# Nanobody substitutions at a largely helical face of phosphohistidine phosphatase

A glutamate ringed by leucine and valine side chains marked this site on the target, a phosphohistidine phosphatase from Pseudomonadota. The binder was a 123-residue nanobody, numbered here sequentially rather than by an antibody scheme. All structures and binding outcomes came from computational prediction, and none was measured.

Target sequence: MPTSLYFLRHATAQDRTLPMPDAERALTEKGLGQARAVARFCERQGLLPQRLLSSPLVRAVETATQFSHRLPDCPMPQIVDWLRLGTPTPEALAHLRDSIDADPATDSLWMVGHEPDLSDLISRLLGSPHPIVRIKKASLTCITVEPRSPQPGQLLWSVPCALMG

Starting nanobody: EVQLLESGGGEVQPGGSLRLSCAASGFTDIVYLASWYRQAPGKQREWVSTIYYSGITNYAESVKGRFTISRDNAKNTLYLQMSSLRAEDTAVYYCARIYFEKYGGPPSLFTVWGQGTLVTVKP

In the starting model, the nanobody's second binding loop (CDR2) covered that glutamate, target E62, and reached target E24, L32 and Q66. CDR1 lay against target V58, V61 and T65, CDR3 touched target P56, and the binder's framework residues Y37 and W47 met target H69. Each trial made two substitutions in the baseline, the best design up to that point.

## The CDR1 and CDR3 side

Trial 1 changed L to Y at position 33 in CDR1 and I to W at position 98 in CDR3. The leucine had rested on target T65, while the isoleucine grazed target V61 and T65. The variant was a much poorer predicted binder. It could not be placed reliably on the target, possibly because two large rings crowded the same patch.

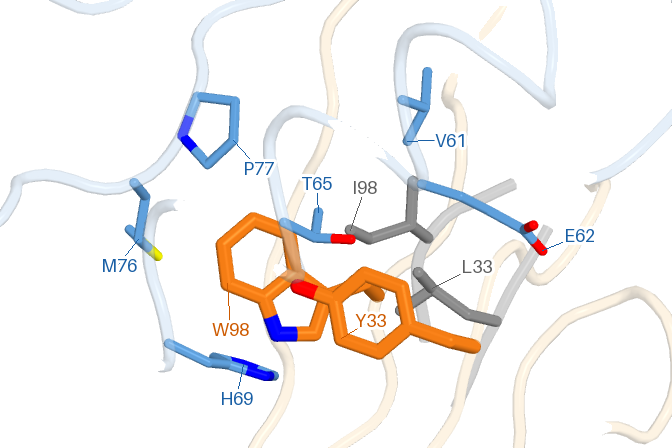
L to Y at position 33 and I to W at position 98 near target V61, E62 and T65, with old side chains gray, new ones orange and target residues blue. Only one of the repeated predictions is pictured each time, with dashes for its possible hydrogen bonds; a bond that most other predictions lack is treated as absent in the text.

Trial 2 paired G to S at position 104 with F to M at position 110, two CDR3 sites without persistent target contacts. This gave a poorer predicted binder, and the starting design remained the baseline. No dependable binding geometry emerged, and the contacts offered no explanation.

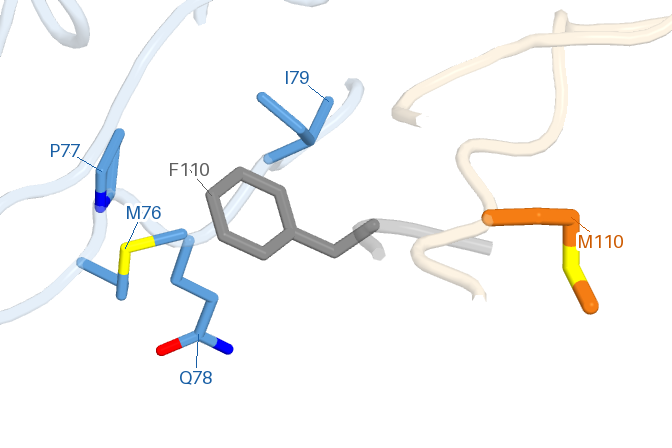
F to M at position 110, overlaid on the earlier design's pose beside target M76, P77, Q78 and I79.

## CDR2 and its neighboring loops

Trial 3 introduced Y to R at position 53 and N to D at position 58, both in CDR2. The tyrosine had lain against target E24, A26 and V58, with a hydrogen bond to E24, and the asparagine had hydrogen-bonded to target Q66. The result was a much better predicted binder and became the baseline. Binder R53 formed a salt bridge with target E24 and kept a backbone hydrogen bond to target E62. Binder D58 retained the bond to target Q66 and added salt bridges to target R36 and R70, while binder W47 and Y59 also engaged that R70. Charge complementarity probably helped, although neither substitution was tested alone.

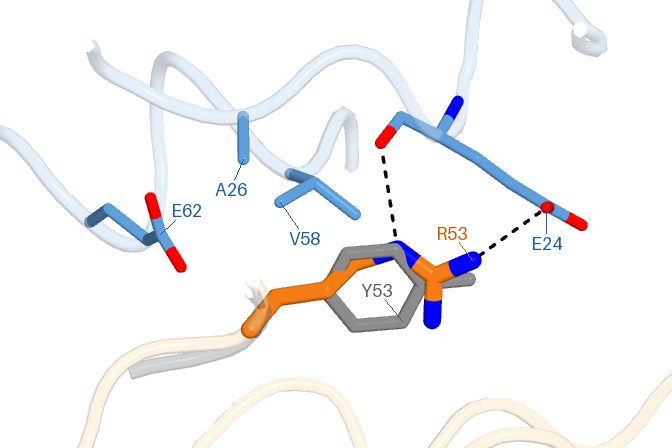
Y to R at position 53, with target E24, A26, V58 and E62.

Trial 4 combined Y to F at position 52 in CDR2 with L to P at position 109 in CDR3. The tyrosine had covered target L32 and E62 and hydrogen-bonded to target Q66; the leucine had touched target P56, V61 and I79. A better predicted binder resulted, and both substitutions were carried forward. Binder F52 lay against target L32, E62 and Q66, binder P109 only brushed target I79, and binder F100 regained contact with target P56. The tyrosine hydroxyl thus seemed dispensable, and proline may have stiffened CDR3.

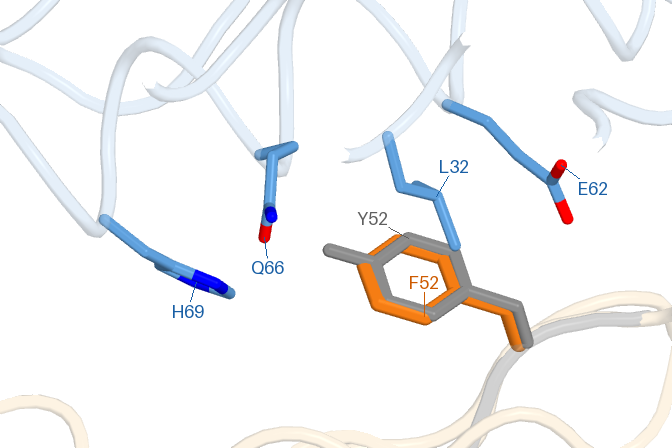
Y to F at position 52, among target L32, E62, Q66 and H69.

In trial 5, Y to R at position 32 in CDR1 accompanied F to G at position 52. The tyrosine had rested on target V58 and V61, and the phenylalanine on target L32, E62 and Q66. The pair made a far poorer predicted binder. Binder R32 hydrogen-bonded to the target backbone at A23 and P56, but binder G52 scarcely reached target E62, and binder I56 lost target L32. Removing the ring plausibly left a gap that the new polar contacts could not offset.

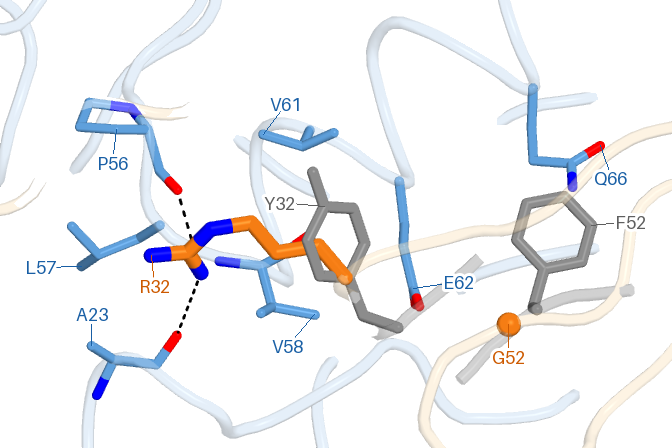
Y to R at position 32 and F to G at position 52, with target A23, P56, V58, V61, E62 and Q66.

Trial 6 tested L to Y at position 33 with F to W at position 110. The leucine had contacted target E62 and T65, whereas the phenylalanine had no regular partner. This variant was a poorer predicted binder than the baseline. Binder Y33 met target V61 and hydrogen-bonded to target T65 but no longer touched target E62, and binder W110 remained unengaged. The added hydrogen bond was apparently not enough, and either substitution could have caused the decline.

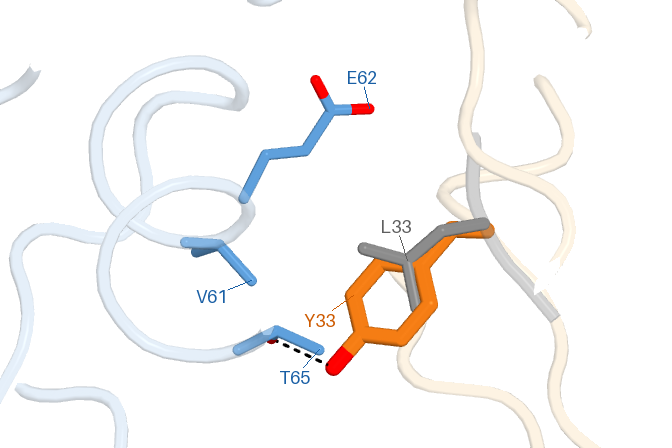
L to Y at position 33, beside target V61, E62 and T65.

Trial 7 changed F to K at position 52 and I to K at position 56. Both CDR2 residues had lain on target L32, with the ring also meeting target E62 and Q66 and the isoleucine target E29. The outcome was a much poorer predicted binder with no reliable placement. Despite the nearby glutamates, lysines were probably ill suited to covering a leucine, since burying a charge costs it its hydration.

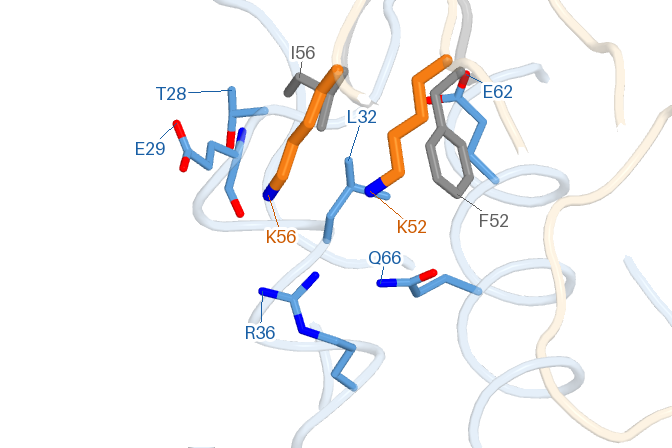
F to K at position 52 and I to K at position 56, overlaid on the earlier design's pose near target E29, L32, E62 and Q66.

Trial 8 made the substitutions Y to L at position 32 and R to N at position 53. The tyrosine had contacted target V58 and V61, and the arginine had touched target V58 and paired with target E24. Together they yielded a poorer predicted binder. Binder L32 kept both valine contacts, but binder N53 held only the backbone bond to target E62. CDR3 contacts also shifted, with binder F100 leaving target P56 for A23 and E24. The lost arginine contacts may have mattered because asparagine supplied no side-chain interaction in return.

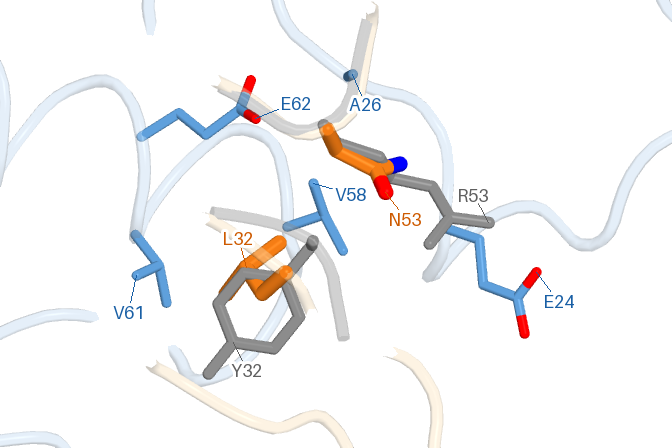
Y to L at position 32 and R to N at position 53, with target E24, V58, V61 and E62.

Trial 9 joined F to R at position 52 with P to K at position 107 in CDR3. The ring had sat on target L32, E62 and Q66, while the proline skimmed target D81. This was a far poorer predicted binder. Binder R52 formed a salt bridge with target E62 and a hydrogen bond with target Q66, and binder K107 found no lasting partner. However, the backbone bonds from binder R53 to target E62 and binder Y59 to target R70 disappeared, suggesting that accommodating the arginine disturbed CDR2.

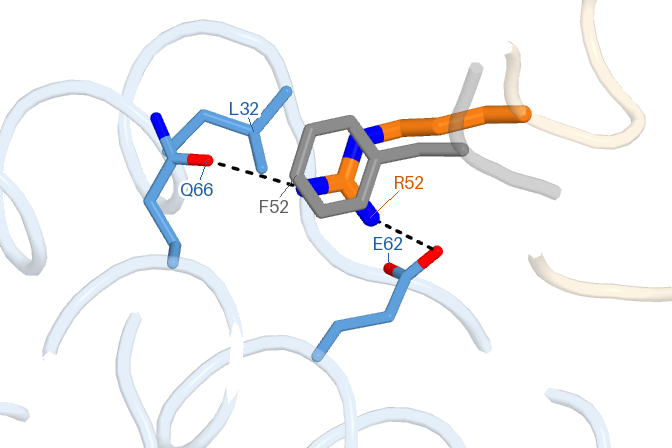
F to R at position 52, against target L32, E62 and Q66.

Trial 10 restored two starting residues through F to Y at position 52 and D to N at position 58. The phenylalanine had covered target L32, E62 and Q66, and the aspartate had bonded to target Q66 and R70. The reversion produced a much poorer predicted binder, whose position on the target was uncertain. Because tyrosine had been compatible with the gain in trial 3, losing the charge opposite target R70 was the likelier main cause.

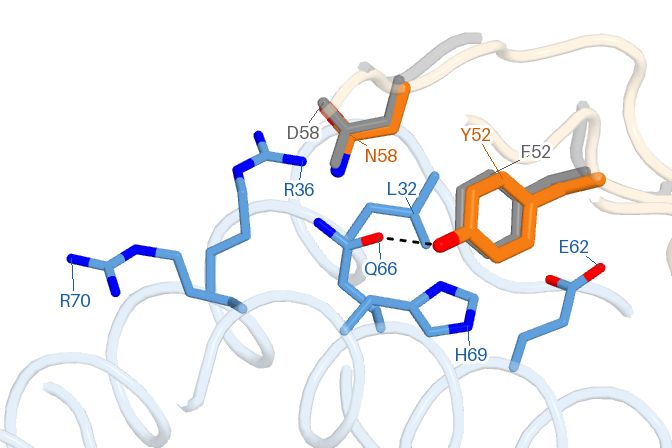
F to Y at position 52 and D to N at position 58, with target L32, R36, E62, Q66 and R70.

Trial 11 coupled F to N at position 52, again over target L32, E62 and Q66, with S to V at position 108, a CDR3 site lacking stable contacts. The design was a far poorer predicted binder. Binder N52 made only glancing contacts and binder V108 none that persisted, while hydrogen bonds from binder R53 to target E62 and binder D58 to target Q66 were lost. The ring therefore appeared to help seat its CDR2 neighbors.

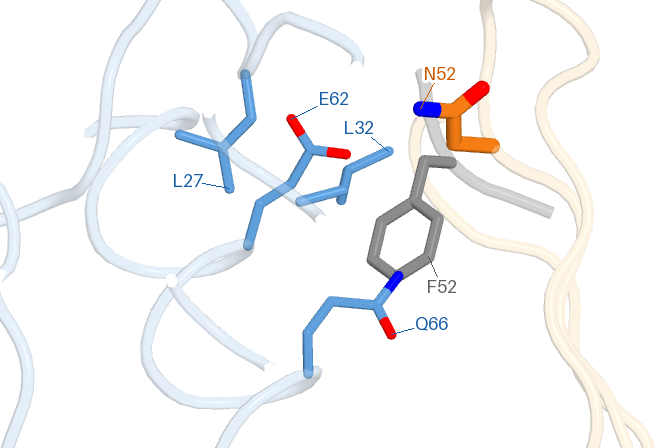
F to N at position 52, near target L27, L32, E62 and Q66.

## Around target V58, V61 and E62

Trial 12 introduced R to S at position 53 and G to H at position 105 in CDR3. The arginine had contacted target V58 and formed the salt bridge with target E24; the glycine had just reached target D81. The variant proved a better predicted binder and replaced the baseline. Binder S53 kept the backbone bond to target E62 and added a side-chain hydrogen bond to it, while binder H105 had no consistent contact. Binder V31 gained target E24, although binder Y32, L33 and F100 lost target V58, T65 and P56, respectively. The second bond to E62, which asparagine had not made, may have compensated for the salt bridge, but an indirect histidine effect could not be excluded.

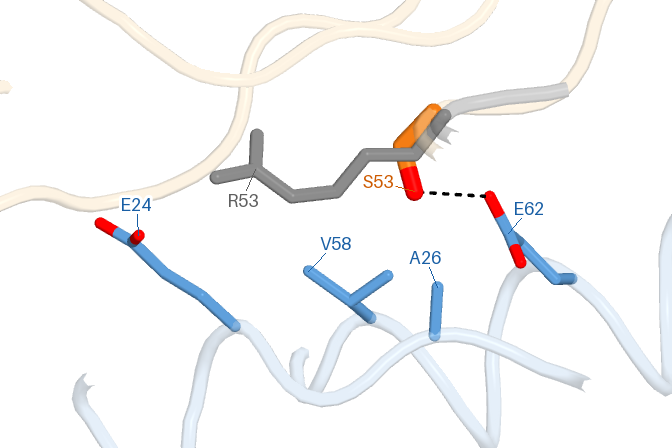
R to S at position 53, with target E24, A26, V58 and E62.

Trial 13 changed F to Y at position 52 and F to L at position 100. The first ring had touched target L32, E62 and Q66, and the second, in CDR3, now lay on target V58 and V61. A poorer predicted binder emerged. Binder Y52 kept those contacts and hydrogen-bonded to target Q66, but binder L100 had no steady hold, and binder I98 lost target V61. Uncovering the valines seemed a likely cost, though the hydroxyl may also have contributed.

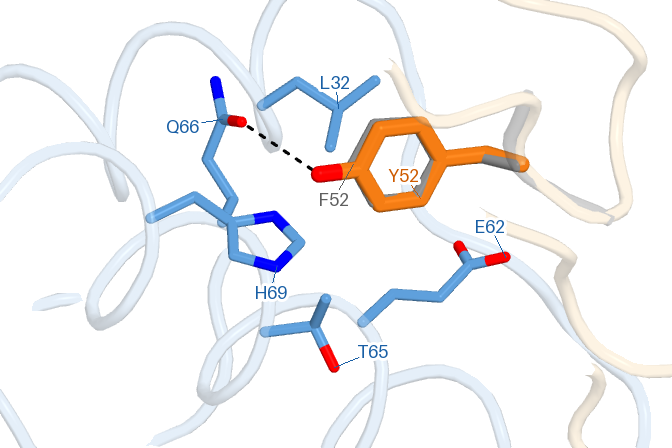
F to Y at position 52, among target L32, E62, T65, Q66 and H69.

Trial 14 combined L to F at position 33 with E to D at position 101 in CDR3. The leucine had touched target E62, and the glutamate had paired with target R84 while lying near the like-charged target D81. The variant was about as good a predicted binder as the baseline, which was retained. Binder F33 spread across target V61, E62 and T65, whereas the shorter binder D101 lost both the attraction and the repulsion. These effects may have roughly cancelled.

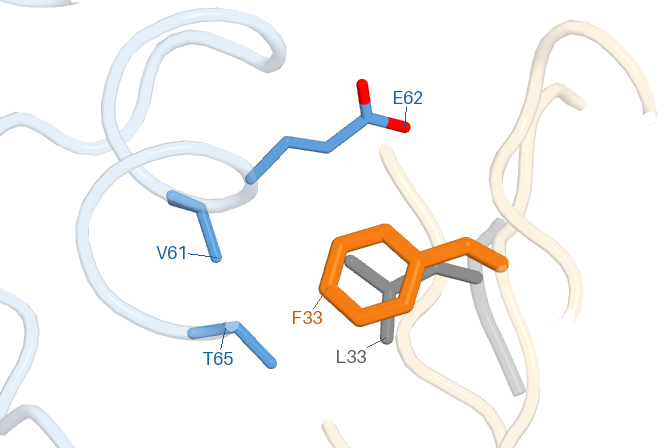
L to F at position 33, beside target V61, E62 and T65.

Trial 15 tested T to H at position 50 in CDR2 and F to V at position 100. The threonine had hydrogen-bonded to target H69, and the phenylalanine had covered target V58 and V61. The combination was a much poorer predicted binder. Binder H50 bonded to both target Q66 and H69, but binder V100 made no sustained contact. As in trial 13, the smaller side chain probably could not replace the ring, although strain from the bulkier histidine remained possible.

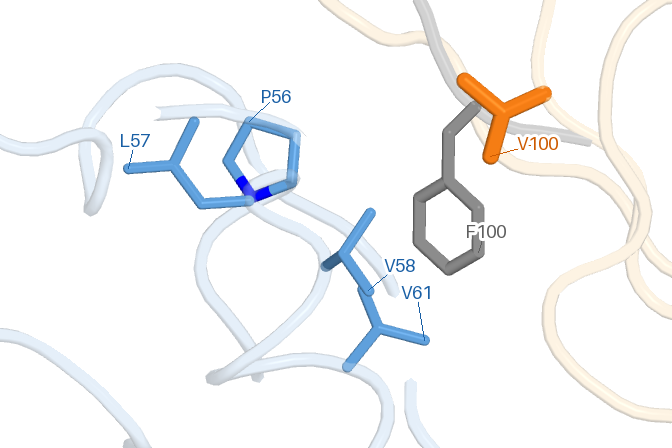
F to V at position 100, with target P56, L57, V58 and V61.

## The interface as a whole

The best design came from trial 12 and was a far better predicted binder than the start, with a confidently modelled interface. It carried Y to F at position 52, Y to S at position 53, N to D at position 58, G to H at position 105 and L to P at position 109.

Final nanobody: EVQLLESGGGEVQPGGSLRLSCAASGFTDIVYLASWYRQAPGKQREWVSTIFSSGITDYAESVKGRFTISRDNAKNTLYLQMSSLRAEDTAVYYCARIYFEKYGHPPSPFTVWGQGTLVTVKP

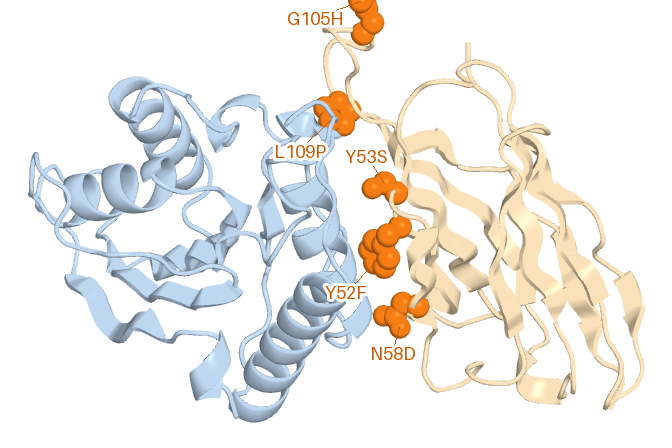
The final complex, with the target pale blue, the binder pale orange and side chains that differ from the start as orange spheres.

The predictions favored an interface centered on CDR2: phenylalanine at binder position 52 and a nonpolar residue at 56 over target L32, serine at 53 bonded to target E62, and aspartate at 58 facing target R70. On the flanks, the preferred design kept an aromatic ring at binder position 100 over target V58 and V61, and binder Y37, W47 and T50 around target H69.

The predictions disfavored small or positively charged residues at binder position 52, loss of the charge at 58, smaller aliphatic residues at 100 and tyrosine at 33, although each preference was inferred from paired substitutions. New polar contacts did not rescue designs that gave up the ring at position 52 or 100.